The target was a transcriptional regulator of the AraC family from Bacillales, possibly a single domain of the protein. Its binding site lay across helices and adjoining loops, where hydrophobic side chains mingled with charged and polar ones.

Target sequence: MMAIWKLLISNGLRLEYDQNKMMQNRRVKGMLQWIHNHYEESISLDDIAKAGQLSRSECCRYFKRMLKTSPLQYVTDYRIQKSLPLLQQPNATVTDVAYQVGFNSTSYFIARFRKVMNMTPLAYKKSKLDDLH

The starting binder was a nanobody of 122 residues: QVQLVESGGGLVQPGGSLRLSCAASGFTGDFRYMGWYRQAPGKQRELVARFMTAGITIYADSVKGRFTISGDNAKNTVYLQMNSLKPEDTAVYYCNAIGQGEDDPDLFIDYWGQGTQVTVSS

The two are predicted to dock like this:
Amino acid sequence: MMAIWKLLISNGLRLEYDQNKMMQNRRVKGMLQWIHNHYEESISLDDIAKAGQLSRSECCRYFKRMLKTSPLQYVTDYRIQKSLPLLQQPNATVTDVAYQVGFNSTSYFIARFRKVMNMTPLAYKKSKLDDLH
Amino acid sequence: QVQLVESGGGLVQPGGSLRLSCAASGFTGDFRYMGWYRQAPGKQRELVARFMTAGITIYADSVKGRFTISGDNAKNTVYLQMNSLKPEDTAVYYCNAIGQGEDDPDLFIDYWGQGTQVTVSS
């Protein structure tokens, strides 16, 4: 009885909440889609905020609340994910891959890659080449 | 005190499915990365799947298409749905969580669960 009654009372509030959440989700999805299409380039916080039609502070607040991360940290994590198939190419170098996915520093790329993957990009590349045989 | 508690392991036949859960308690901040590692007898611990905040995922090639990692940020919980299990998936599965220091973006703190056994055998 009480669970059903709570559900009935909250349906109106949930519908209004769902519409507000949907609008916020649309702005965040727009910013994420923009990042996915431009991650190889130099990216500023202003670029991301503009893609969501938000101020810089609103952009950071939306990412923290909805995604529990910062906009530029999201870009870094996405670049690490996108580096994996590039490292599997036989002639790829760690330096070239780092810049190809948009890092400005090979050492920063290596440090972040190690944190995500528990191995260096070079070790990852070597392990994948060995697995092909 | 931060604790990671794994559950959902067990014995299953080849082709079967299991769903692992890892719940974090005692932590007051947000985890940056959560994931699953596994270690078979006589083997080194390997990454199985990584769930980053914002839904970015990474999988070991050996589990792509069969395993799915997902998260519930409100519960500080990560899940690993394991389908089409094979005998080579037999291992102890460890939950891992990585937090980031609020004042130092290069400070990372690793947390590990005690592991849950997954055995795939007829």
């Amino acid at each position: 009885m009480m669970a059903i009654w709570k559900l009935l009372i909250s349906n109106g509030l949930r519908l209004e909440y769902d519409q507000n959440k949907m609008m916020q989700n649309r702005r965040v999805k727009g910013m994420l889609q923009w990042i996915h299409n431009h991650y190889e380039e130099s990216i500023s916080l202003d670029d991301i905020a503009k893609a969501g039609q938000l101020s810089r502070s609103e952009c950071c607040r939306y990412f923290k609340r909805m995604l529990k991360t910062s906009p530029l940290q999201y870009v870094t994590d996405y670049r690490i994910q996108k580096s994996l198939p590039l490292l599997q190419q036989p002639n790829a170098t760690v330096t070239d891959v780092a810049y190809q996915v948009g890092f400005n520093s090979t050492s920063y790329f290596i440090a972040r890659f190690r944190k995500v993957m528990n191995m260096t990009p070079l070790a990852y590349k070597k392990s994948k080449l060995d697995d092909l045989h | 005190q931060v604790q990671l508690v794994e559950s959902g392991g067990g014995l299953v036949q080849p082709g079967g499915s299991l769903r692992l859960s890892c719940a974090a308690s005692g932590f007051t901040g947000d985890f940056r990365y959560m994931g699953w590692y596994r270690q078979a007898p006589g083997k080194q611990r390997e990454l199985v799947a990584r769930f980053m905040t914002a839904g970015i995922t990474i999988y070991a090639d050996s589990v792509k298409g069969r395993f799915t990692i997902s998260g519930d940020n409100a519960k500080n919980t990560v899940y690993l749905q394991m389908n089409s299990l094979k005998p080579e998936d037999t291992a102890v599965y460890y939950c891992n969580a990585i937090g980031q220091g609020e004042d130092d973006p290069d400070l990372f703190i690793d947390y590990w669960g005690q592991g849950t056994q997954v055995t795939v055998s007829s």

All structures and binding effects described here were computed rather than measured, and may be mistaken. Residues are numbered sequentially along each chain, not by an antibody scheme. Each design was made from the best one so far, called the baseline, and compared with it.

## Design 1: M52L

Evaluation of M52L, in CDR2, suggested better binding. Leucine lay against the target's D77 and V116, as methionine had. Next door, the binder's T53 gained packing and a backbone hydrogen bond with D77, although its Y33, Y37 and L47 lost contacts with the target's R112, N118 and M117, respectively. The less flexible leucine may have seated the loop better. M52L was carried forward.

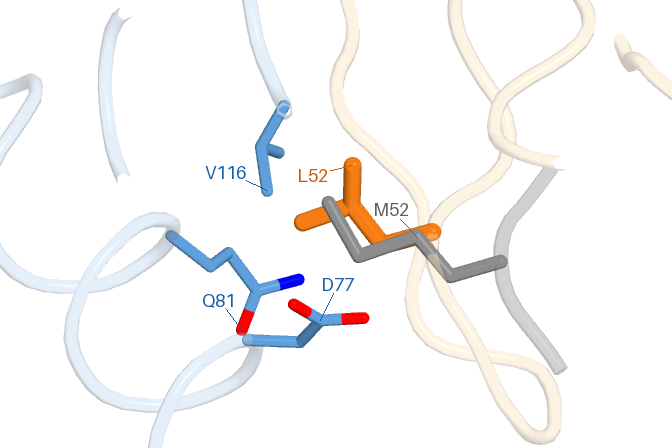
M52L, with the old side chain in gray, the new one in orange and target residues D77, Q81 and V116 in blue. In every panel, a dashed line is a polar contact in that particular model; the text follows the consensus of the predictions, so the two can differ.

## Design 2: T53N

For binding, T53N in CDR2 was predicted to be highly detrimental. Threonine had rested against the target's T69, Y74 and D77, hydrogen-bonding to T69 and, through its backbone, to D77. The mutant could not be placed reliably on the target, so the fate of those contacts was unknown.

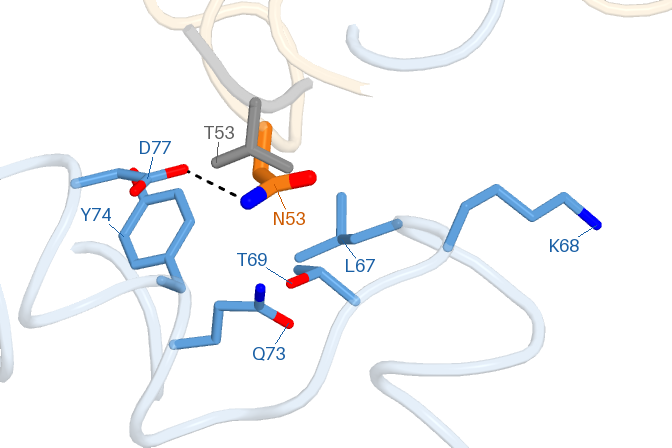
T53N with target residues T69, Y74 and D77.

## Design 3: A54P and D110S

With A54P in CDR2 and D110S in CDR3, the nanobody was expected to bind far less tightly. Its A54 had touched the target's L67 and Y74, while its D110 only grazed the target's N118. No dependable binding geometry emerged, and this design alone could not assign the loss to either mutation.

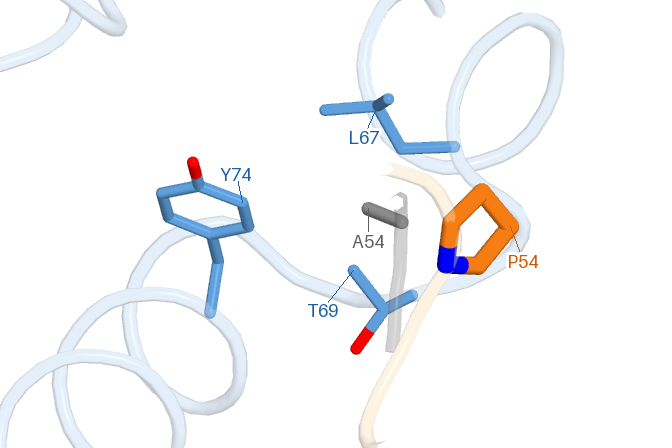
A54P with target residues L67, T69 and Y74.

## Design 4: D106E and D110S

Introduced into the baseline, the CDR3 pair D106E and D110S greatly boosted predicted binding. D106 had made no lasting contact, whereas E106 formed a salt bridge and a backbone hydrogen bond with the target's K115. S110 turned a glancing contact with the target's N118 into a hydrogen bond. The binder's I98 and W112 also settled against the target's V116 and N118, respectively.

Glutamate's extra methylene plausibly brought its charge within reach of the lysine, and a small hydroxyl is a natural partner for an amide. Their separate contributions were unknown, and both entered the baseline.

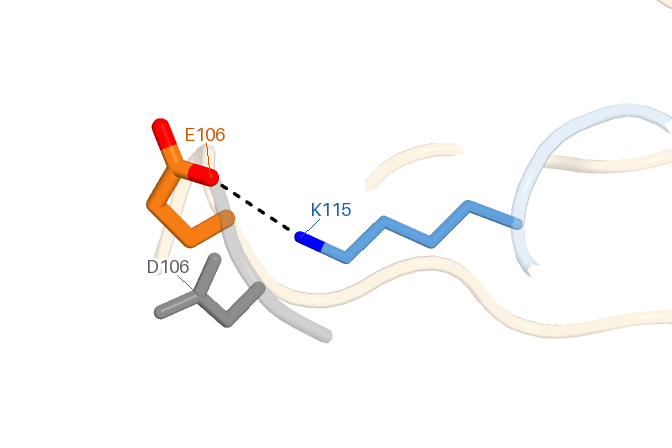
D106E with target residue K115.

## Design 5: F108D

The CDR3 mutation F108D gave a binder modelled as looser than the baseline. Aspartate kept phenylalanine's contact with the target's K115 and added a salt bridge to it. However, the nanobody shifted, its I98 left the target's V116, and its E106 lost the backbone hydrogen bond to K115. The new charge pair apparently did not make up for the ring.

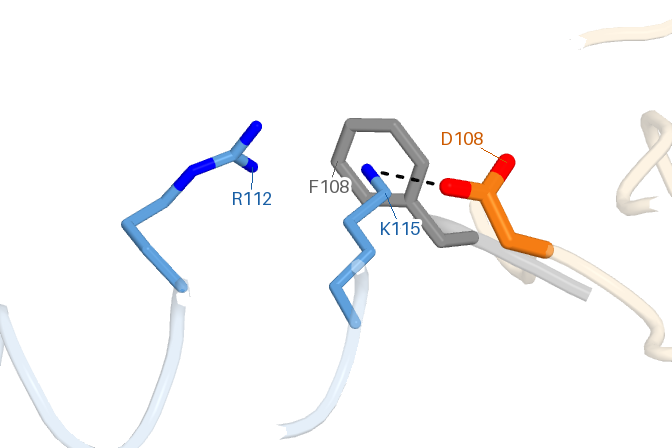
F108D with target residues R112 and K115.

## Design 6: G55V

Assessment of G55V, in CDR2, suggested much poorer binding. Glycine had no regular partner, while valine reached the target's L7, L8, L67 and Y74. Meanwhile the binder's T53 lost its hold on the target's T69 and its backbone hydrogen bond to D77. Glycine permits backbone angles that valine resists, so the added hydrophobic contact may have come at the cost of loop shape.

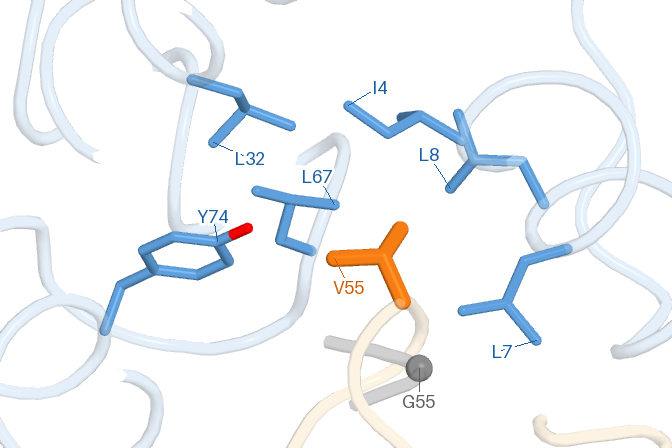
G55V with target residues L7, L8, L67 and Y74.

## Design 7: A54P

On its own, A54P was computed to be severely detrimental to binding. Alanine had lain against the target's Y74, and the proline variant found no reliable placement. Proline restricts the backbone and removes an amide hydrogen, either of which might have distorted CDR2. This mutation could therefore have accounted for the outcome of design 3.

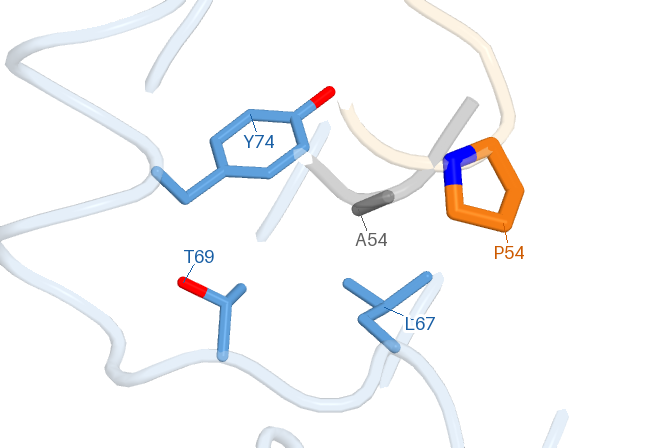
A54P beside the target's L67, T69 and Y74.

## Design 8: G99I

With G99I in CDR3, the nanobody was expected to bind more tightly. Neither glycine nor isoleucine engaged the target consistently, so the contacts did not explain the gain, though a stiffer loop was one possibility. G99I joined the baseline.

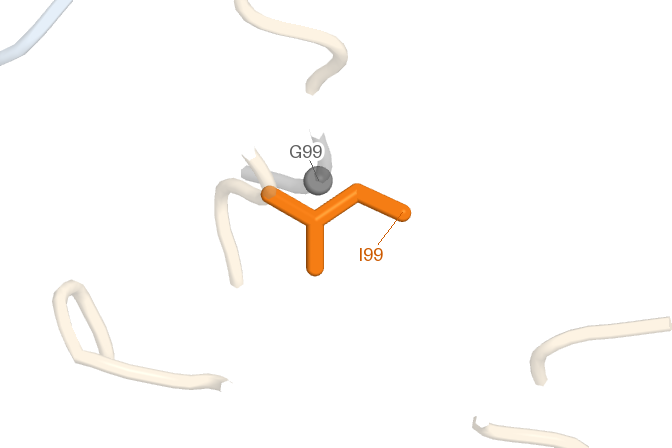
G99I, with no target residue near enough to be drawn.

## Design 9: F108S

Placed in the baseline, F108S sharply impaired predicted binding. The CDR3 phenylalanine had covered the target's K115 and V116, whereas serine merely brushed K115. The nanobody moved, and its L52 parted from the target's I80. As with aspartate, a small polar group seemed unable to replace a broad nonpolar surface.

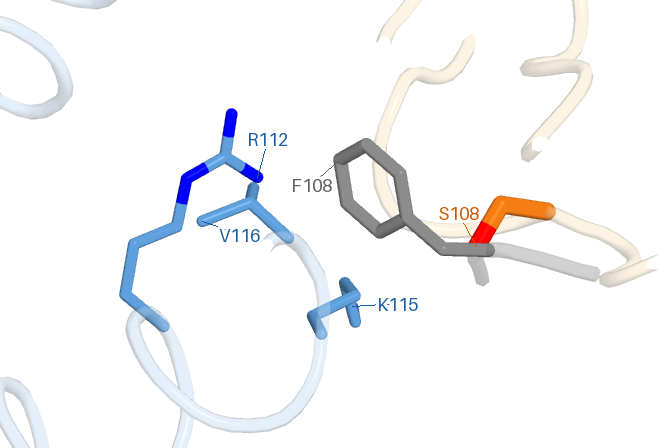
F108S with target residues R112, K115 and V116.

## Design 10: Y33E

The CDR1 mutation Y33E produced a far looser binder than the baseline, as modelled. Tyrosine had hydrogen-bonded to the target's Q73, D77 and R112 while lying against D77 and V116. Glutamate formed a salt bridge with R112 but put a negative charge beside D77.

The nanobody changed position, gaining some framework contacts but losing others, including the hydrogen bond from its R50 to the target's V116 backbone. Repulsion and the missing ring probably outweighed the salt bridge.

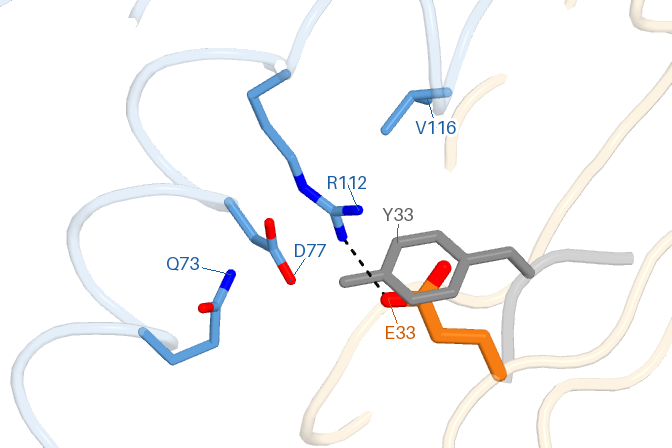
Y33E with target residues Q73, D77, R112 and V116.

## Design 11: R32Y

Evaluation of R32Y, in CDR1, pointed to much poorer predicted binding. Arginine had leaned on the target's K68, but tyrosine found no stable partner. In the shifted complex the binder's F31 took up the K68 contact, and its Y33 stopped packing against the target's D77. The rigid ring may have disturbed the seating of its neighbors.

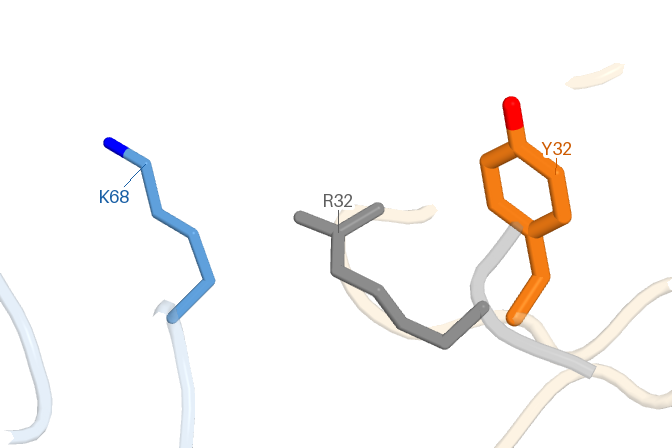
R32Y with target residue K68.

## Design 12: T53N

In the updated baseline, T53N was predicted to be detrimental to binding, though less so than in design 2. Asparagine preserved the hydrogen bonds to the target's T69 and D77 and added another to D77. It gave up contact with the target's Y74, however, and the binder's Y33 lost its hydrogen bond to the target's Q73. Threonine's methyl-bearing branch probably fitted this partly aromatic surface better than an amide did.

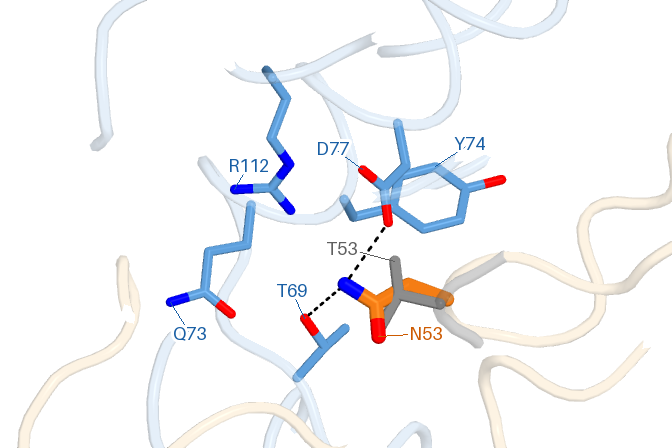
T53N with target residues T69, Q73, Y74 and D77.

## Design 13: I98M

With I98M in CDR3, the nanobody was expected to bind much less tightly. Isoleucine had met the target's V116, whereas methionine lay against K115 and N118, and the binder's W112 lost its own contact with N118. The longer chain appeared to trade a hydrophobic partner for more polar ones, perhaps crowding out the tryptophan.

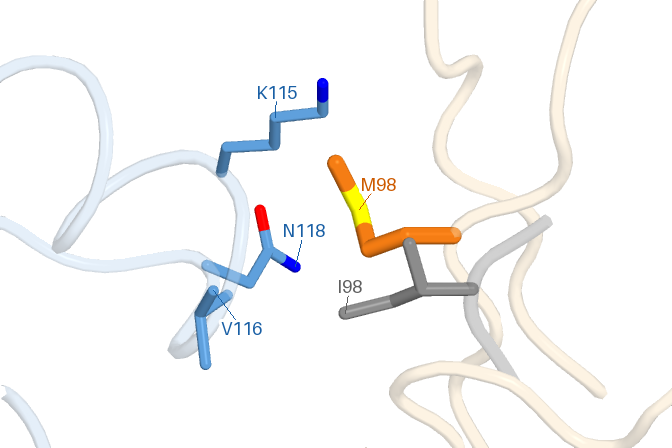
I98M with target residues K115, V116 and N118.

## Design 14: R32K

Swapped into the baseline, R32K in CDR1 improved predicted binding. Where arginine had simply rested against the target's K68, lysine hydrogen-bonded to that residue's backbone. A flexible chain with a compact donor at its tip may have reached the carbonyl more easily than arginine or tyrosine could. R32K was retained.

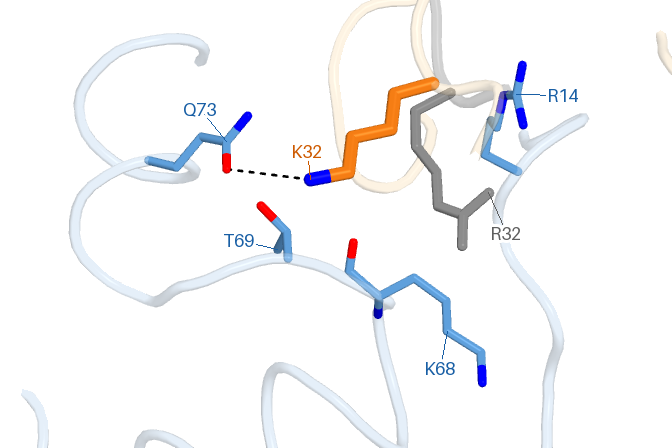
R32K with target residues R14, K68, T69 and Q73.

## Design 15: F108Y

The CDR3 mutation F108Y yielded a binder computed to be much looser than the baseline. Phenylalanine had spanned the target's R112, K115 and V116. Tyrosine kept K115 and hydrogen-bonded to R112 but left V116. The binder's K32, Y37 and Q100 also lost hydrogen bonds to the target's K68, N118 and Q73, respectively. Accommodating the hydroxyl may have drawn the ring off its seat and strained the wider interface.

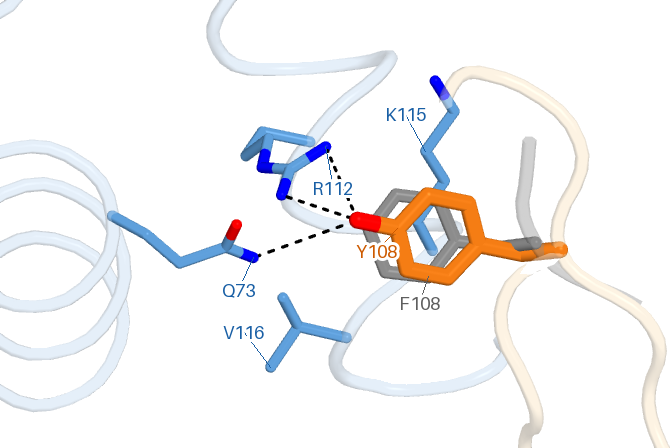
F108Y with target residues Q73, R112, K115 and V116.

## Design 16: T57Q

Modelling T57Q, in CDR2, suggested essentially unchanged binding. Both residues hydrogen-bonded to the target's Q81 through their backbone, which probably made the side chain matter little. The baseline kept threonine.

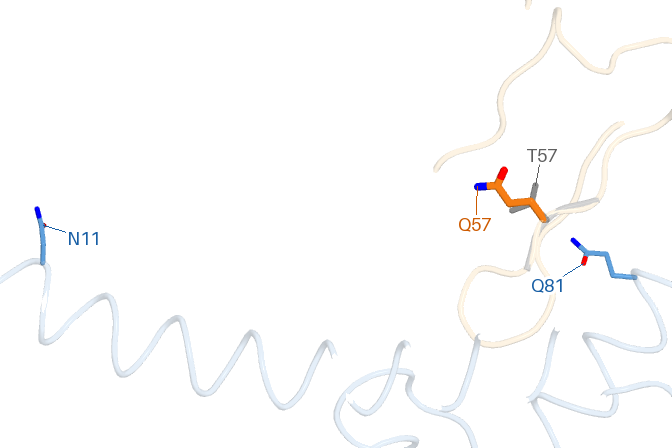
T57Q with target residues N11 and Q81.

## Design 17: F51S and S110Y

Together, F51S in CDR2 and S110Y in CDR3 were predicted to be strongly detrimental to binding. Position 51 had no persistent target contact in either form. Y110 replaced serine's hydrogen bond to the target's N118 with packing, and bonded to the backbone of the target's R114 and K115.

The nanobody shifted, bringing its L47 to the target's M117 and its E106 into a salt bridge with R112, while its K32 and Y37 lost their hydrogen bonds. Lost internal support at 51 or added bulk at 110 could have been responsible, but the two were not separated.

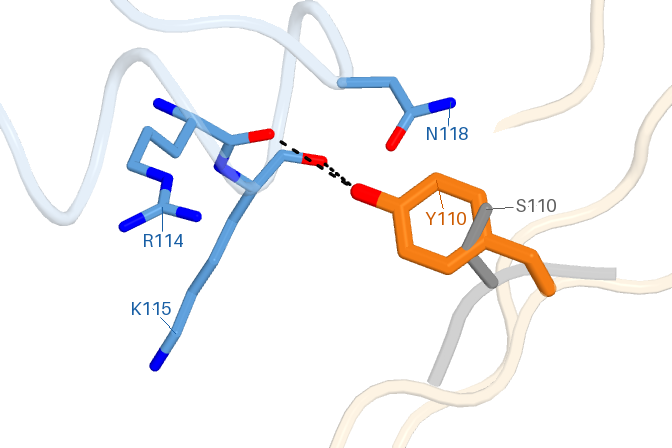
S110Y with target residues R114, K115 and N118.

## The final design

Design 14 was the best overall. It carried R32K, M52L, G99I, D106E and D110S, and was predicted to bind far better than the starting nanobody, with a confidently modelled interface.

Final sequence: QVQLVESGGGLVQPGGSLRLSCAASGFTGDFKYMGWYRQAPGKQRELVARFLTAGITIYADSVKGRFTISGDNAKNTVYLQMNSLKPEDTAVYYCNAIIQGEDDPELFISYWGQGTQVTVSS

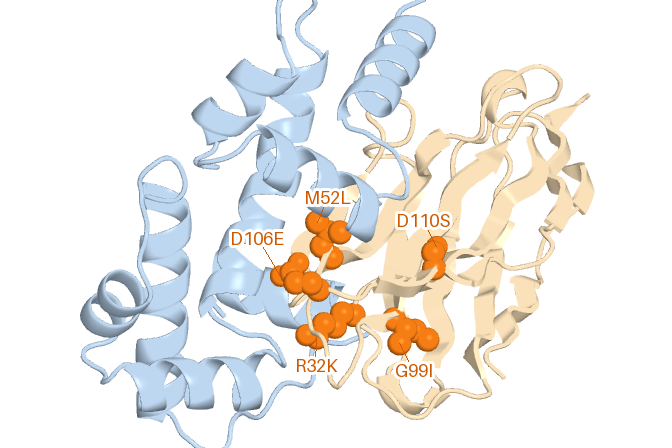
The final complex, with the target in pale blue, the binder in pale orange and side chains that differ from the start as orange spheres.

## What the predictions favored

Around the target's D77 and V116, the predictions favored binder residues that supplied nonpolar surface along with hydrogen bonds: tyrosine at 33 and threonine at 53, supported by leucine at 52. Alanine at 54 and glycine at 55 appeared to preserve the shape of CDR2, whose I56 and I58, never varied, extended the packing to the target's Y78, L84 and M117. At binder position 32, lysine best suited the backbone of the target's K68.

Along the target's R112 to N118 stretch, the preferred binder offered isoleucine at 98 and phenylalanine at 108, both against V116. Glutamate at 106 and serine at 110, favored as a pair, provided polar partners for the target's K115 and N118. Isoleucine at binder position 99 helped without steady contact, and position 57 tolerated glutamine.

The predictions argued against proline at binder position 54, valine at 55, asparagine at 53, tyrosine at 32, an acid at 33, methionine at 98 and added polarity at 108. A new salt bridge, hydrogen bond or hydrophobic contact was repeatedly a poor bargain when it displaced established contacts at these central positions.